How does a small protein hold on to a helical surface where aromatic and aliphatic side chains lie among charged ones? It must cover the nonpolar groups without stranding the charges away from water. Here the surface belongs to an ATP-dependent DNA helicase from Methanosarcina, and the partner is an 84-residue minibinder.

The target sequence, possibly a single domain, is: MTEWLEYFLFGIAVEISRVEKTVLKLSSDRSMKDKFGQIGLSSRQIKAIEYLKENGKITSNEYQEICDVSQPTANRDIQDMLDKKLLKQNGKIGQQVIYVLNF

The starting binder is: SNQVYEELYDVMVKALKLAPDVSEGKFESYDSVINDLQSYIKTGKRLKKEAKDNPELQAAIQSLINKFKYYKQKAKEEKAIAEN

Folding the sequences together gives this model.
Amino acid sequence: MTEWLEYFLFGIAVEISRVEKTVLKLSSDRSMKDKFGQIGLSSRQIKAIEYLKENGKITSNEYQEICDVSQPTANRDIQDMLDKKLLKQNGKIGQQVIYVLNF
Amino acid sequence: SNQVYEELYDVMVKALKLAPDVSEGKFESYDSVINDLQSYIKTGKRLKKEAKDNPELQAAIQSLINKFKYYKQKAKEEKAIAEN
Repeated sequence: MTEWLEYFLFGIAVEISRVEKTVLKLSSDRSMKDKFGQIGLSSRQIKAIEYLKENGKITSNEYQEICDVSQPTANRDIQDMLDKKLLKQNGKIGQQVIYVLNF
Repeated sequence: SNQVYEELYDVMVKALKLAPDVSEGKFESYDSVINDLQSYIKTGKRLKKEAKDNPELQAAIQSLINKFKYYKQKAKEEKAIAEN
């Protein structure tokens, strides 16, 4: 019953990110490219969403390992997804914040 | 290049604003969601036609249309279940 609700946000976000990449390739308008770049997800963030769909949760350390990025980059990518309401915080394990899909 | 992109951006932003609420079940009615998606599909079809000299952009717009159609159908199915 609720399965489509769980995937609605992520399906839309992933598709919009694909369209955004096409627009960034095709448009010469810097202002428009900047606007589109703010709403899309990076390939790293899409990879993290697929991990979350299979594993249910992610930490910054796991994001760093999965996407092969530094801690500052991982934290920035995660914050962007929090701001877009794709993720939410769901407690801690030790000092590590646990993030889950927001549904 | 300018007007098509601006309107495409607007549709994409509207969909991104709608999506968290729909995923959380925070919407007025299934009809509201269905109508919003239909509006995005209609706009997408017009923009695809206006992008006639840009096949790569047309393909991206069509892919977005297909995603909206998919979720419109899902919302219709959920409406039928909830009302029966």

Every structure, and every judgment of whether binding rises, falls or holds, comes from computation rather than measurement. Each mutant is built from and compared with the best design so far, called the reference. Residues belong to the binder unless assigned to the target.

Swapping in A19S is predicted to leave an about equally good binder. In helix 1, alanine rests against target F8, L9 and I12. Serine, also small but more polar, keeps F8 and L9 and loses I12 at no evident cost. The starting design remains the reference.

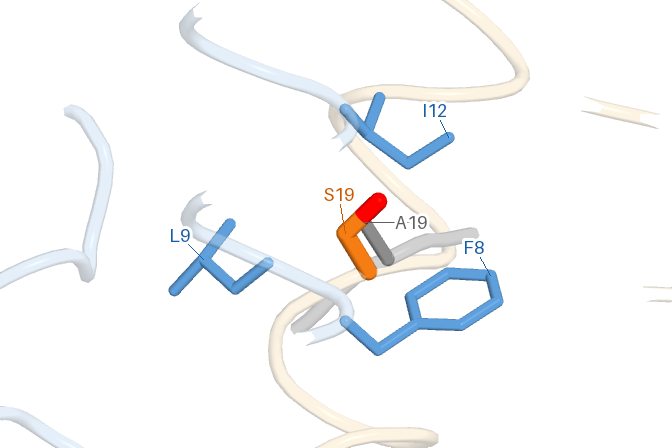
A19S beside target F8, L9 and I12, with the old side chain gray, the new one orange and target residues blue. Here and below, any dashes link polar atoms that lie close in one sampled model; some don't hold up in repeat predictions, and the text doesn't count them.

The L8Q/A19N/K67N/A75R mutant loses much of its predicted affinity and cannot be placed reliably on the target. In the reference, L8 of helix 1 meets target V19 and F36, while K67 and A75 of helix 3 cover target G11, E15 and W4. Polar groups at the nonpolar positions 8, 19 and 75 may be costly, but their effects cannot be separated.

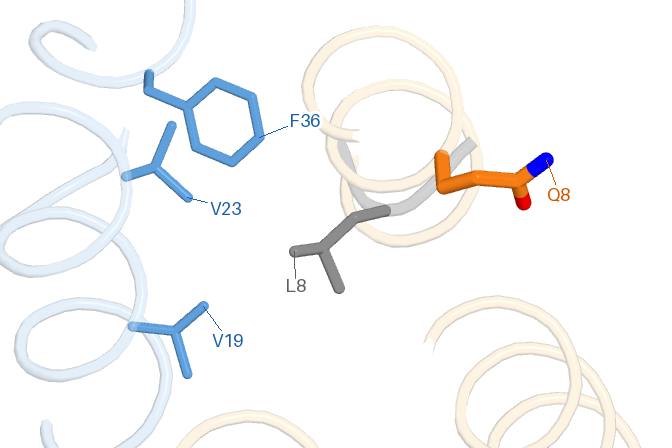
L8Q near target V19, V23 and F36, with the mutant overlaid on the earlier pose.

L64R greatly destabilizes the modelled complex, leaving no dependable arrangement. This helix 3 leucine only grazes target E15, I16 and V19. Arginine might seem a good partner for the glutamate, but the position probably has little room for a long, charged side chain.

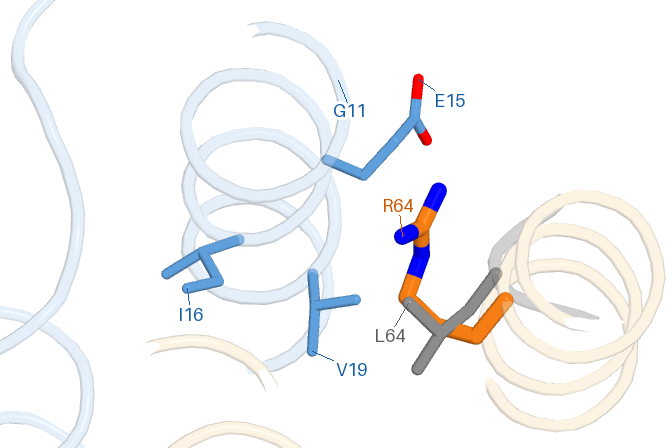
L64R near target G11, E15, I16 and V19.

Taken together, L8Y, P20M, V22S and N54P appear strongly to disfavor predicted binding. In helix 1, tyrosine 8 loses target F36, serine 22 loses target W4, and methionine 20 adds target K84. The loop proline settles against target L26. Elsewhere, S23's hydrogen bond to the target L5 backbone and E56's salt bridge with target K25 disappear. The new contacts evidently fail to repay the losses.

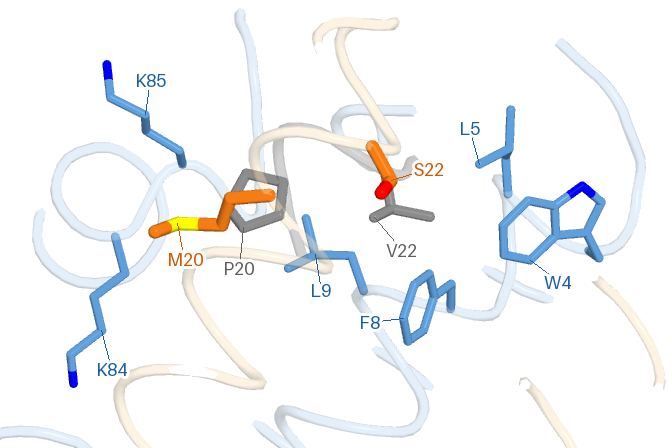
P20M and V22S with target W4, L5, F8, L9, K84 and K85.

With Y71N, the binder is expected to be about as good as before. The helix 3 tyrosine spans target W4, F8, G11 and I12 and hydrogen-bonds to the backbone of target Y7. Asparagine keeps F8 and hydrogen-bonds to W4 instead, while L18 gains target F8 and S23 shifts toward target N102 and F103. These adjustments may offset the missing ring. The reference is unchanged.

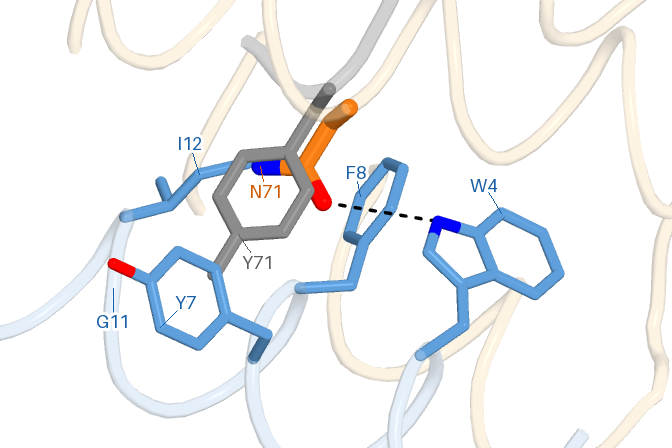
Y71N among target W4, Y7, F8, G11 and I12.

The V22E mutant suffers a large drop in computed affinity, and its position on the target becomes uncertain. Valine in helix 1 lies against the rings of target W4 and F8. A carboxylate there would probably give up water without finding a countercharge.

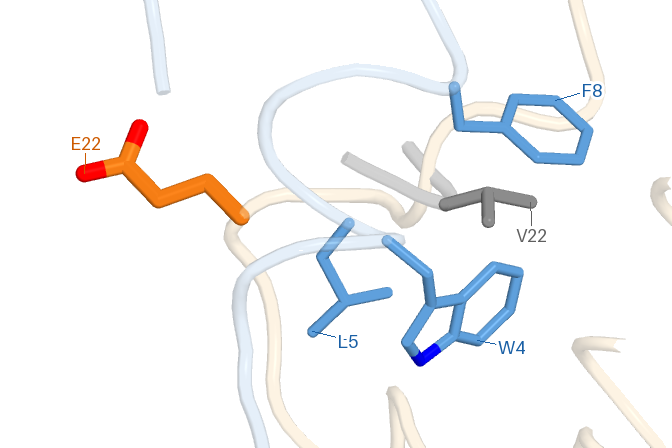
V22E near target W4, L5 and F8, with the mutant superimposed on the earlier pose.

Combining L37A, E56D, L57Y and A60V severely destabilizes the predicted complex, and no trustworthy model emerges. L37 of helix 2 normally touches target F8. In helix 3, E56 pairs with target K25, L57 meets target L26, and A60 meets target T22. Shortening the first two side chains could break contacts, while enlarging the others could crowd the interface.

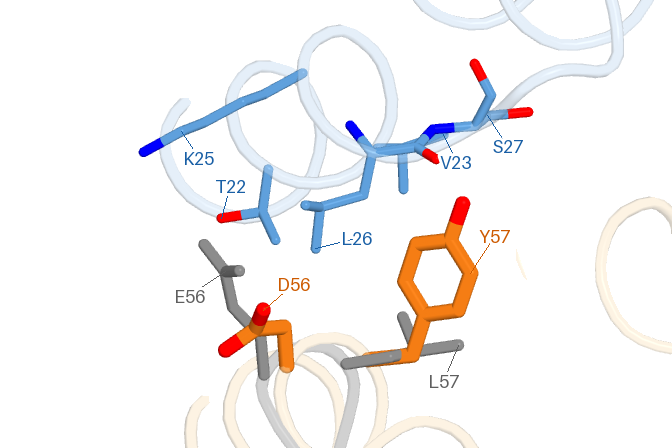
E56D and L57Y beside target T22, V23, K25, L26 and S27.

As a pair, L18N and A19E weigh heavily against computed binding, with no clear docking geometry. L18 in helix 1 has no persistent target contact, but its neighbor A19 faces target F8, L9 and I12. A charge in that nonpolar patch is the likelier problem, although losing leucine could also unsettle the binder's fold.

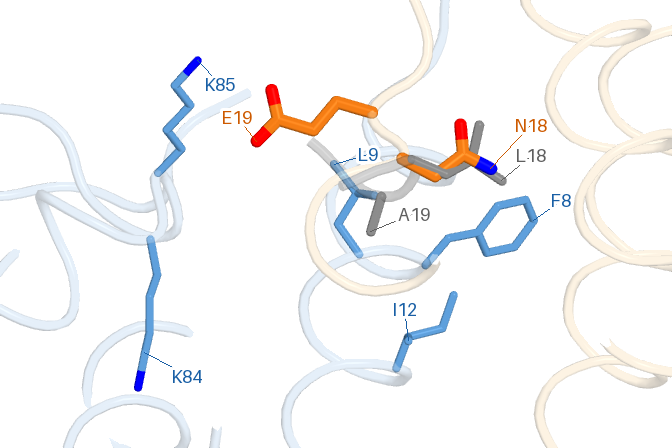
A19E and L18N with target F8, L9, I12, K84 and K85.

Introducing A19W and P20K gives a far weaker predicted binder whose placement is unresolved. Tryptophan is nonpolar but may be too large for the alanine's space. Lysine, meanwhile, replaces a proline that touches target L9 and K85, potentially bringing positive charges together.

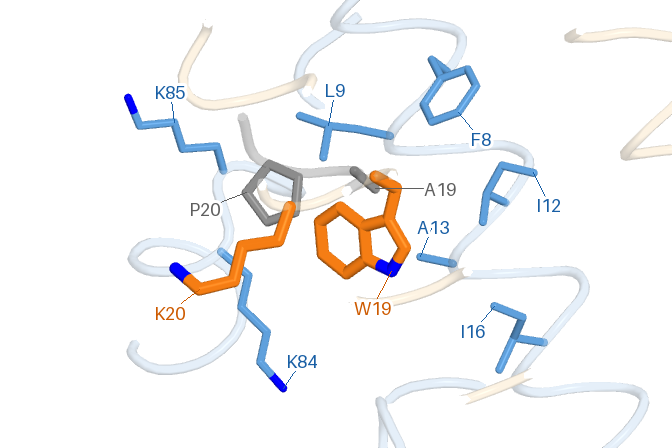
A19W and P20K near target F8, L9, I12, A13, I16, K84 and K85.

The Y5L/E6I/E24Q/S63D mutant loses predicted affinity. The helix 1 replacements preserve their partners: target V23 and M32 for position 5, M32 for position 6, and N102 for position 24. In helix 3, however, serine's hydrogen bond to target E15 gives way to a close approach of two acids. Repulsion is a plausible cause, though it is not tested alone.

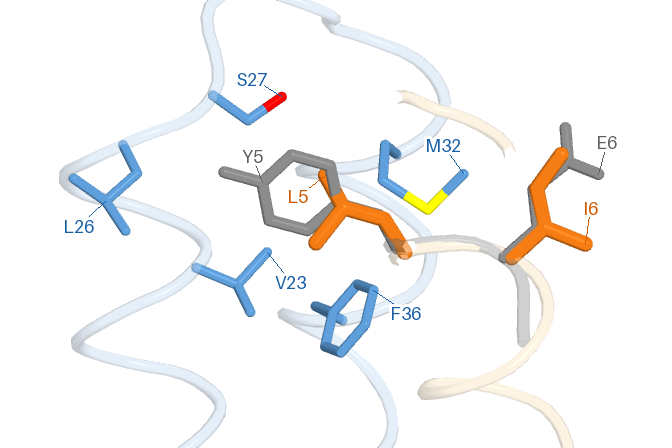
Y5L and E6I beside target V23, L26, S27, M32 and F36.

The combination of M12Q, L16M, S23Y and L57W sharply destabilizes the computed complex, which has no convincing structure. In helix 1, M12 and L16 ordinarily cover a nonpolar stretch including target I16 and I39. Glutamine brings polarity into it, while large rings at positions 23 and 57 may crowd target L9 and L26, respectively.

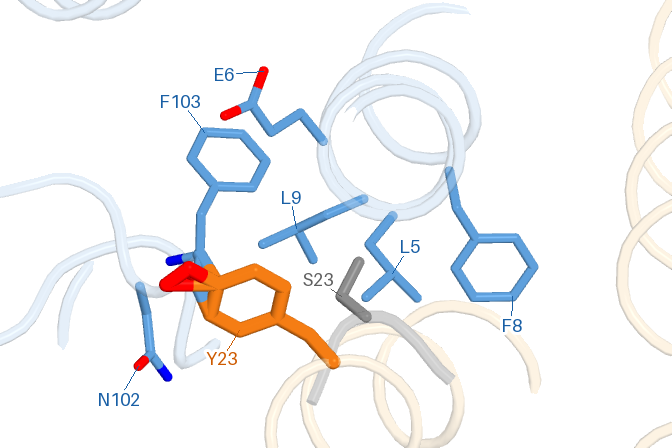
S23Y near target L5, E6, F8, L9, N102 and F103.

Together, Y9M, F27Y, E56R and Y71R appear highly unfavorable to predicted binding, and the partners find no reliable fit. Helix 1 loses the ring that lies across target K35, F36 and I39, and the loop residue skimming target L5 gains a hydroxyl. Arginine 56 replaces the acid paired with target K25, and arginine 71 puts charge beside aromatic rings. Any of these could contribute.

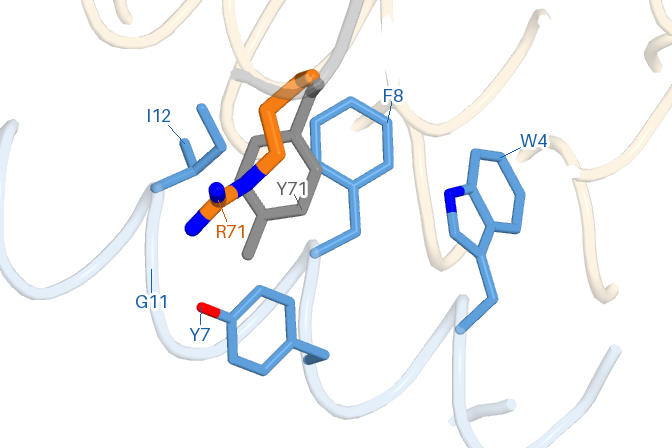
Y71R among target W4, Y7, F8, G11 and I12.

Swapping in P20V is expected to make a stronger binder. Valine touches target L9 and K85 just as proline does. L18 gains target F8, but other contacts lapse, including L16 with target I39, so contacts alone do not explain the gain. Valine restores a backbone NH and may let helix 1 sit more comfortably. This mutant becomes the reference.

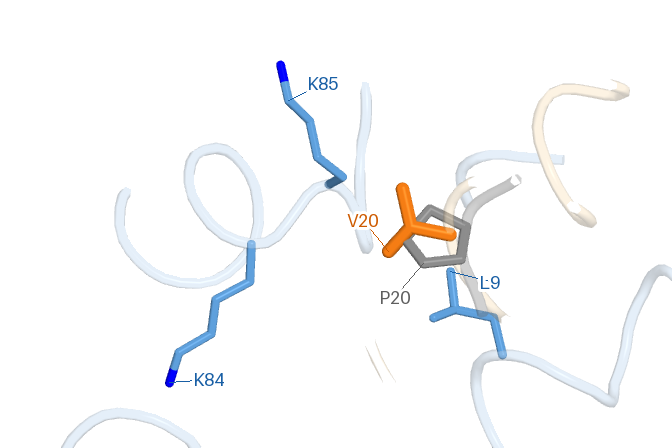
P20V beside target L9, K84 and K85.

The S23A/K42N mutant gains predicted affinity. Alanine retains target L9 and F103 but gives up the hydrogen bond that serine now makes to the target N102 backbone. Position 42, in helix 2, has no lasting target contact before or after. A small, nonpolar helix former plausibly suits position 23, though K42N may help indirectly. Both replacements are carried forward.

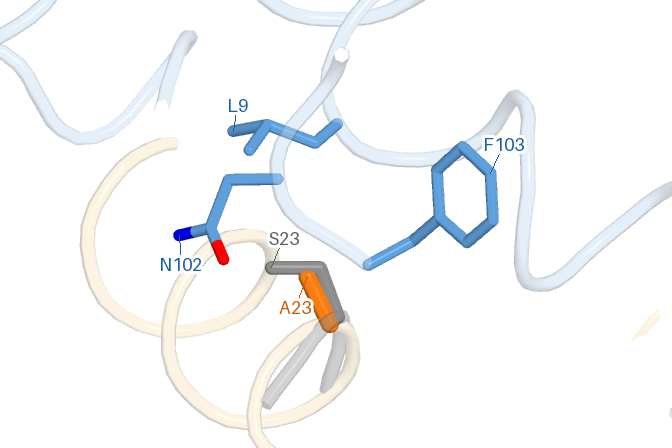
S23A with target L9, N102 and F103.

Making M12A, L18M, A19G and K67E stabilizes the modelled complex. Alanine 12 keeps target I16 but relinquishes V19, F36 and I39. Methionine 18 retains target F8, and glycine 19 merely brushes target L9. Glutamate 67 lies near target E15 despite their like charges. Smaller side chains may let the helices settle, since L16 regains target I39 and L64 meets target E15, but the contacts do not clearly account for the improvement. All four enter the reference.

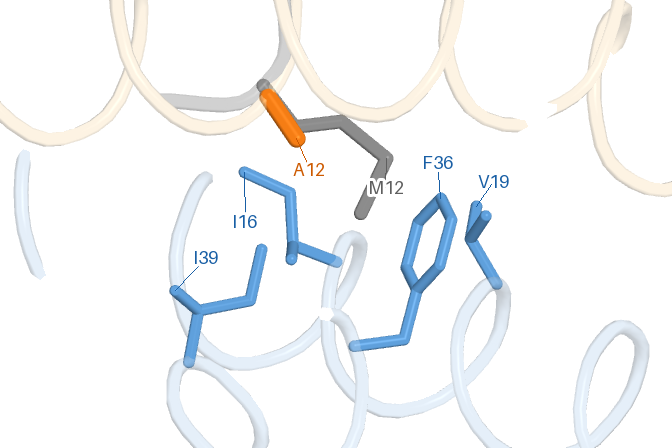
M12A near target I16, V19, F36 and I39.

Jointly, Y5V and L16M strongly disfavor computed binding. Valine 5 keeps target V23 and M32 but no longer reaches S27. Methionine 16 trades target I39 for L9 and I12. The hydrogen bonds from E24 to target N102 and from E78 to target T2 also vanish, suggesting that the disturbance spreads beyond helix 1.

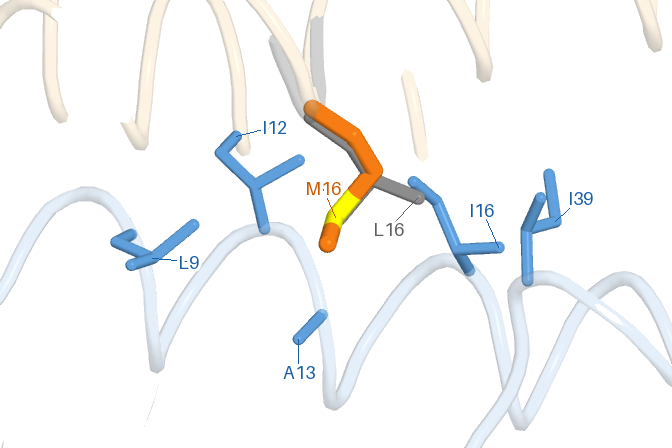
L16M among target L9, I12, A13, I16 and I39.

Substituting E24V and L64F leaves a much weaker predicted binder. Valine 24 exchanges the hydrogen bond to target N102 for contacts with target K53, L101 and F103. Phenylalanine 64 adds target I16, while L16 loses target A13 and I39. The binder appears to shift, perhaps because the ring is too bulky or the polar anchor is gone.

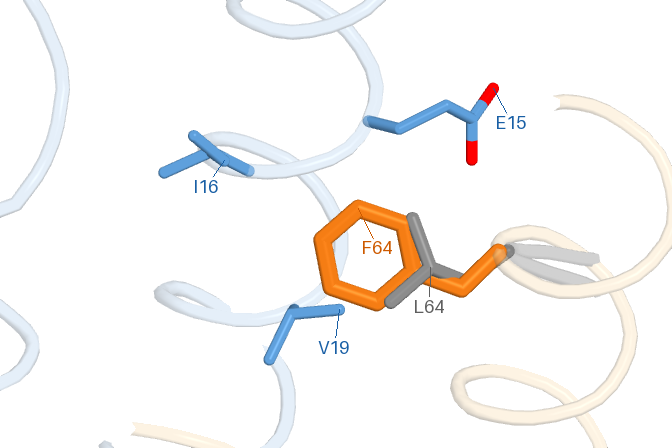
L64F near target E15, I16 and V19, with the old binder overlaid on the new pose.

The best design therefore carries M12A, L18M, A19G, P20V, S23A, K42N and K67E. Its interface is modelled with confidence, and it is predicted to bind far better than the starting design.

Its sequence is: SNQVYEELYDVAVKALKMGVDVAEGKFESYDSVINDLQSYINTGKRLKKEAKDNPELQAAIQSLINEFKYYKQKAKEEKAIAEN

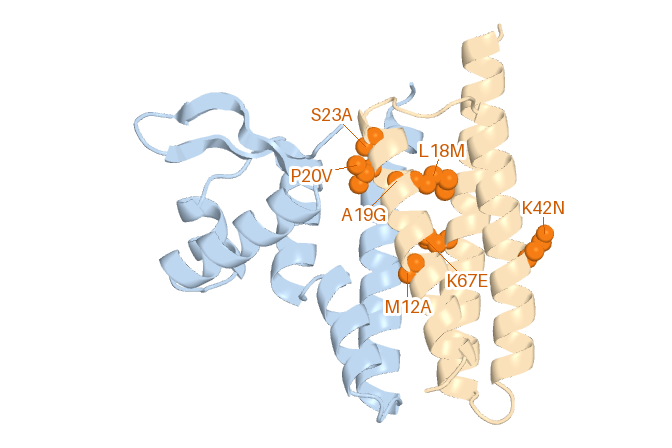
The final complex, with the target pale blue, the binder pale orange and side chains that differ from the start as orange spheres.

For this target, the predictions favor a largely nonpolar face on helix 1, supported by helix 3. Y5, L8, Y9 and L16 cover the target from V23 and M32 to I16 and I39, and are best retained, although none is tested alone. The clearest single-replacement evidence favors valine over proline at 20, valine over glutamate at 22, and leucine over arginine at 64. Small side chains appear to suit positions 19 and 23, and alanine can serve at 12. Position 71 accepts either tyrosine or asparagine.

Among the polar contacts, the predictions favor keeping E24 with target N102, E56 with target K25, and S63 with target E15. An acid near target E15 is not always prohibitive, as E67 shows. What the models chiefly discourage is charge against the target's nonpolar patches and, less certainly, added bulk at positions 19, 23 and 64.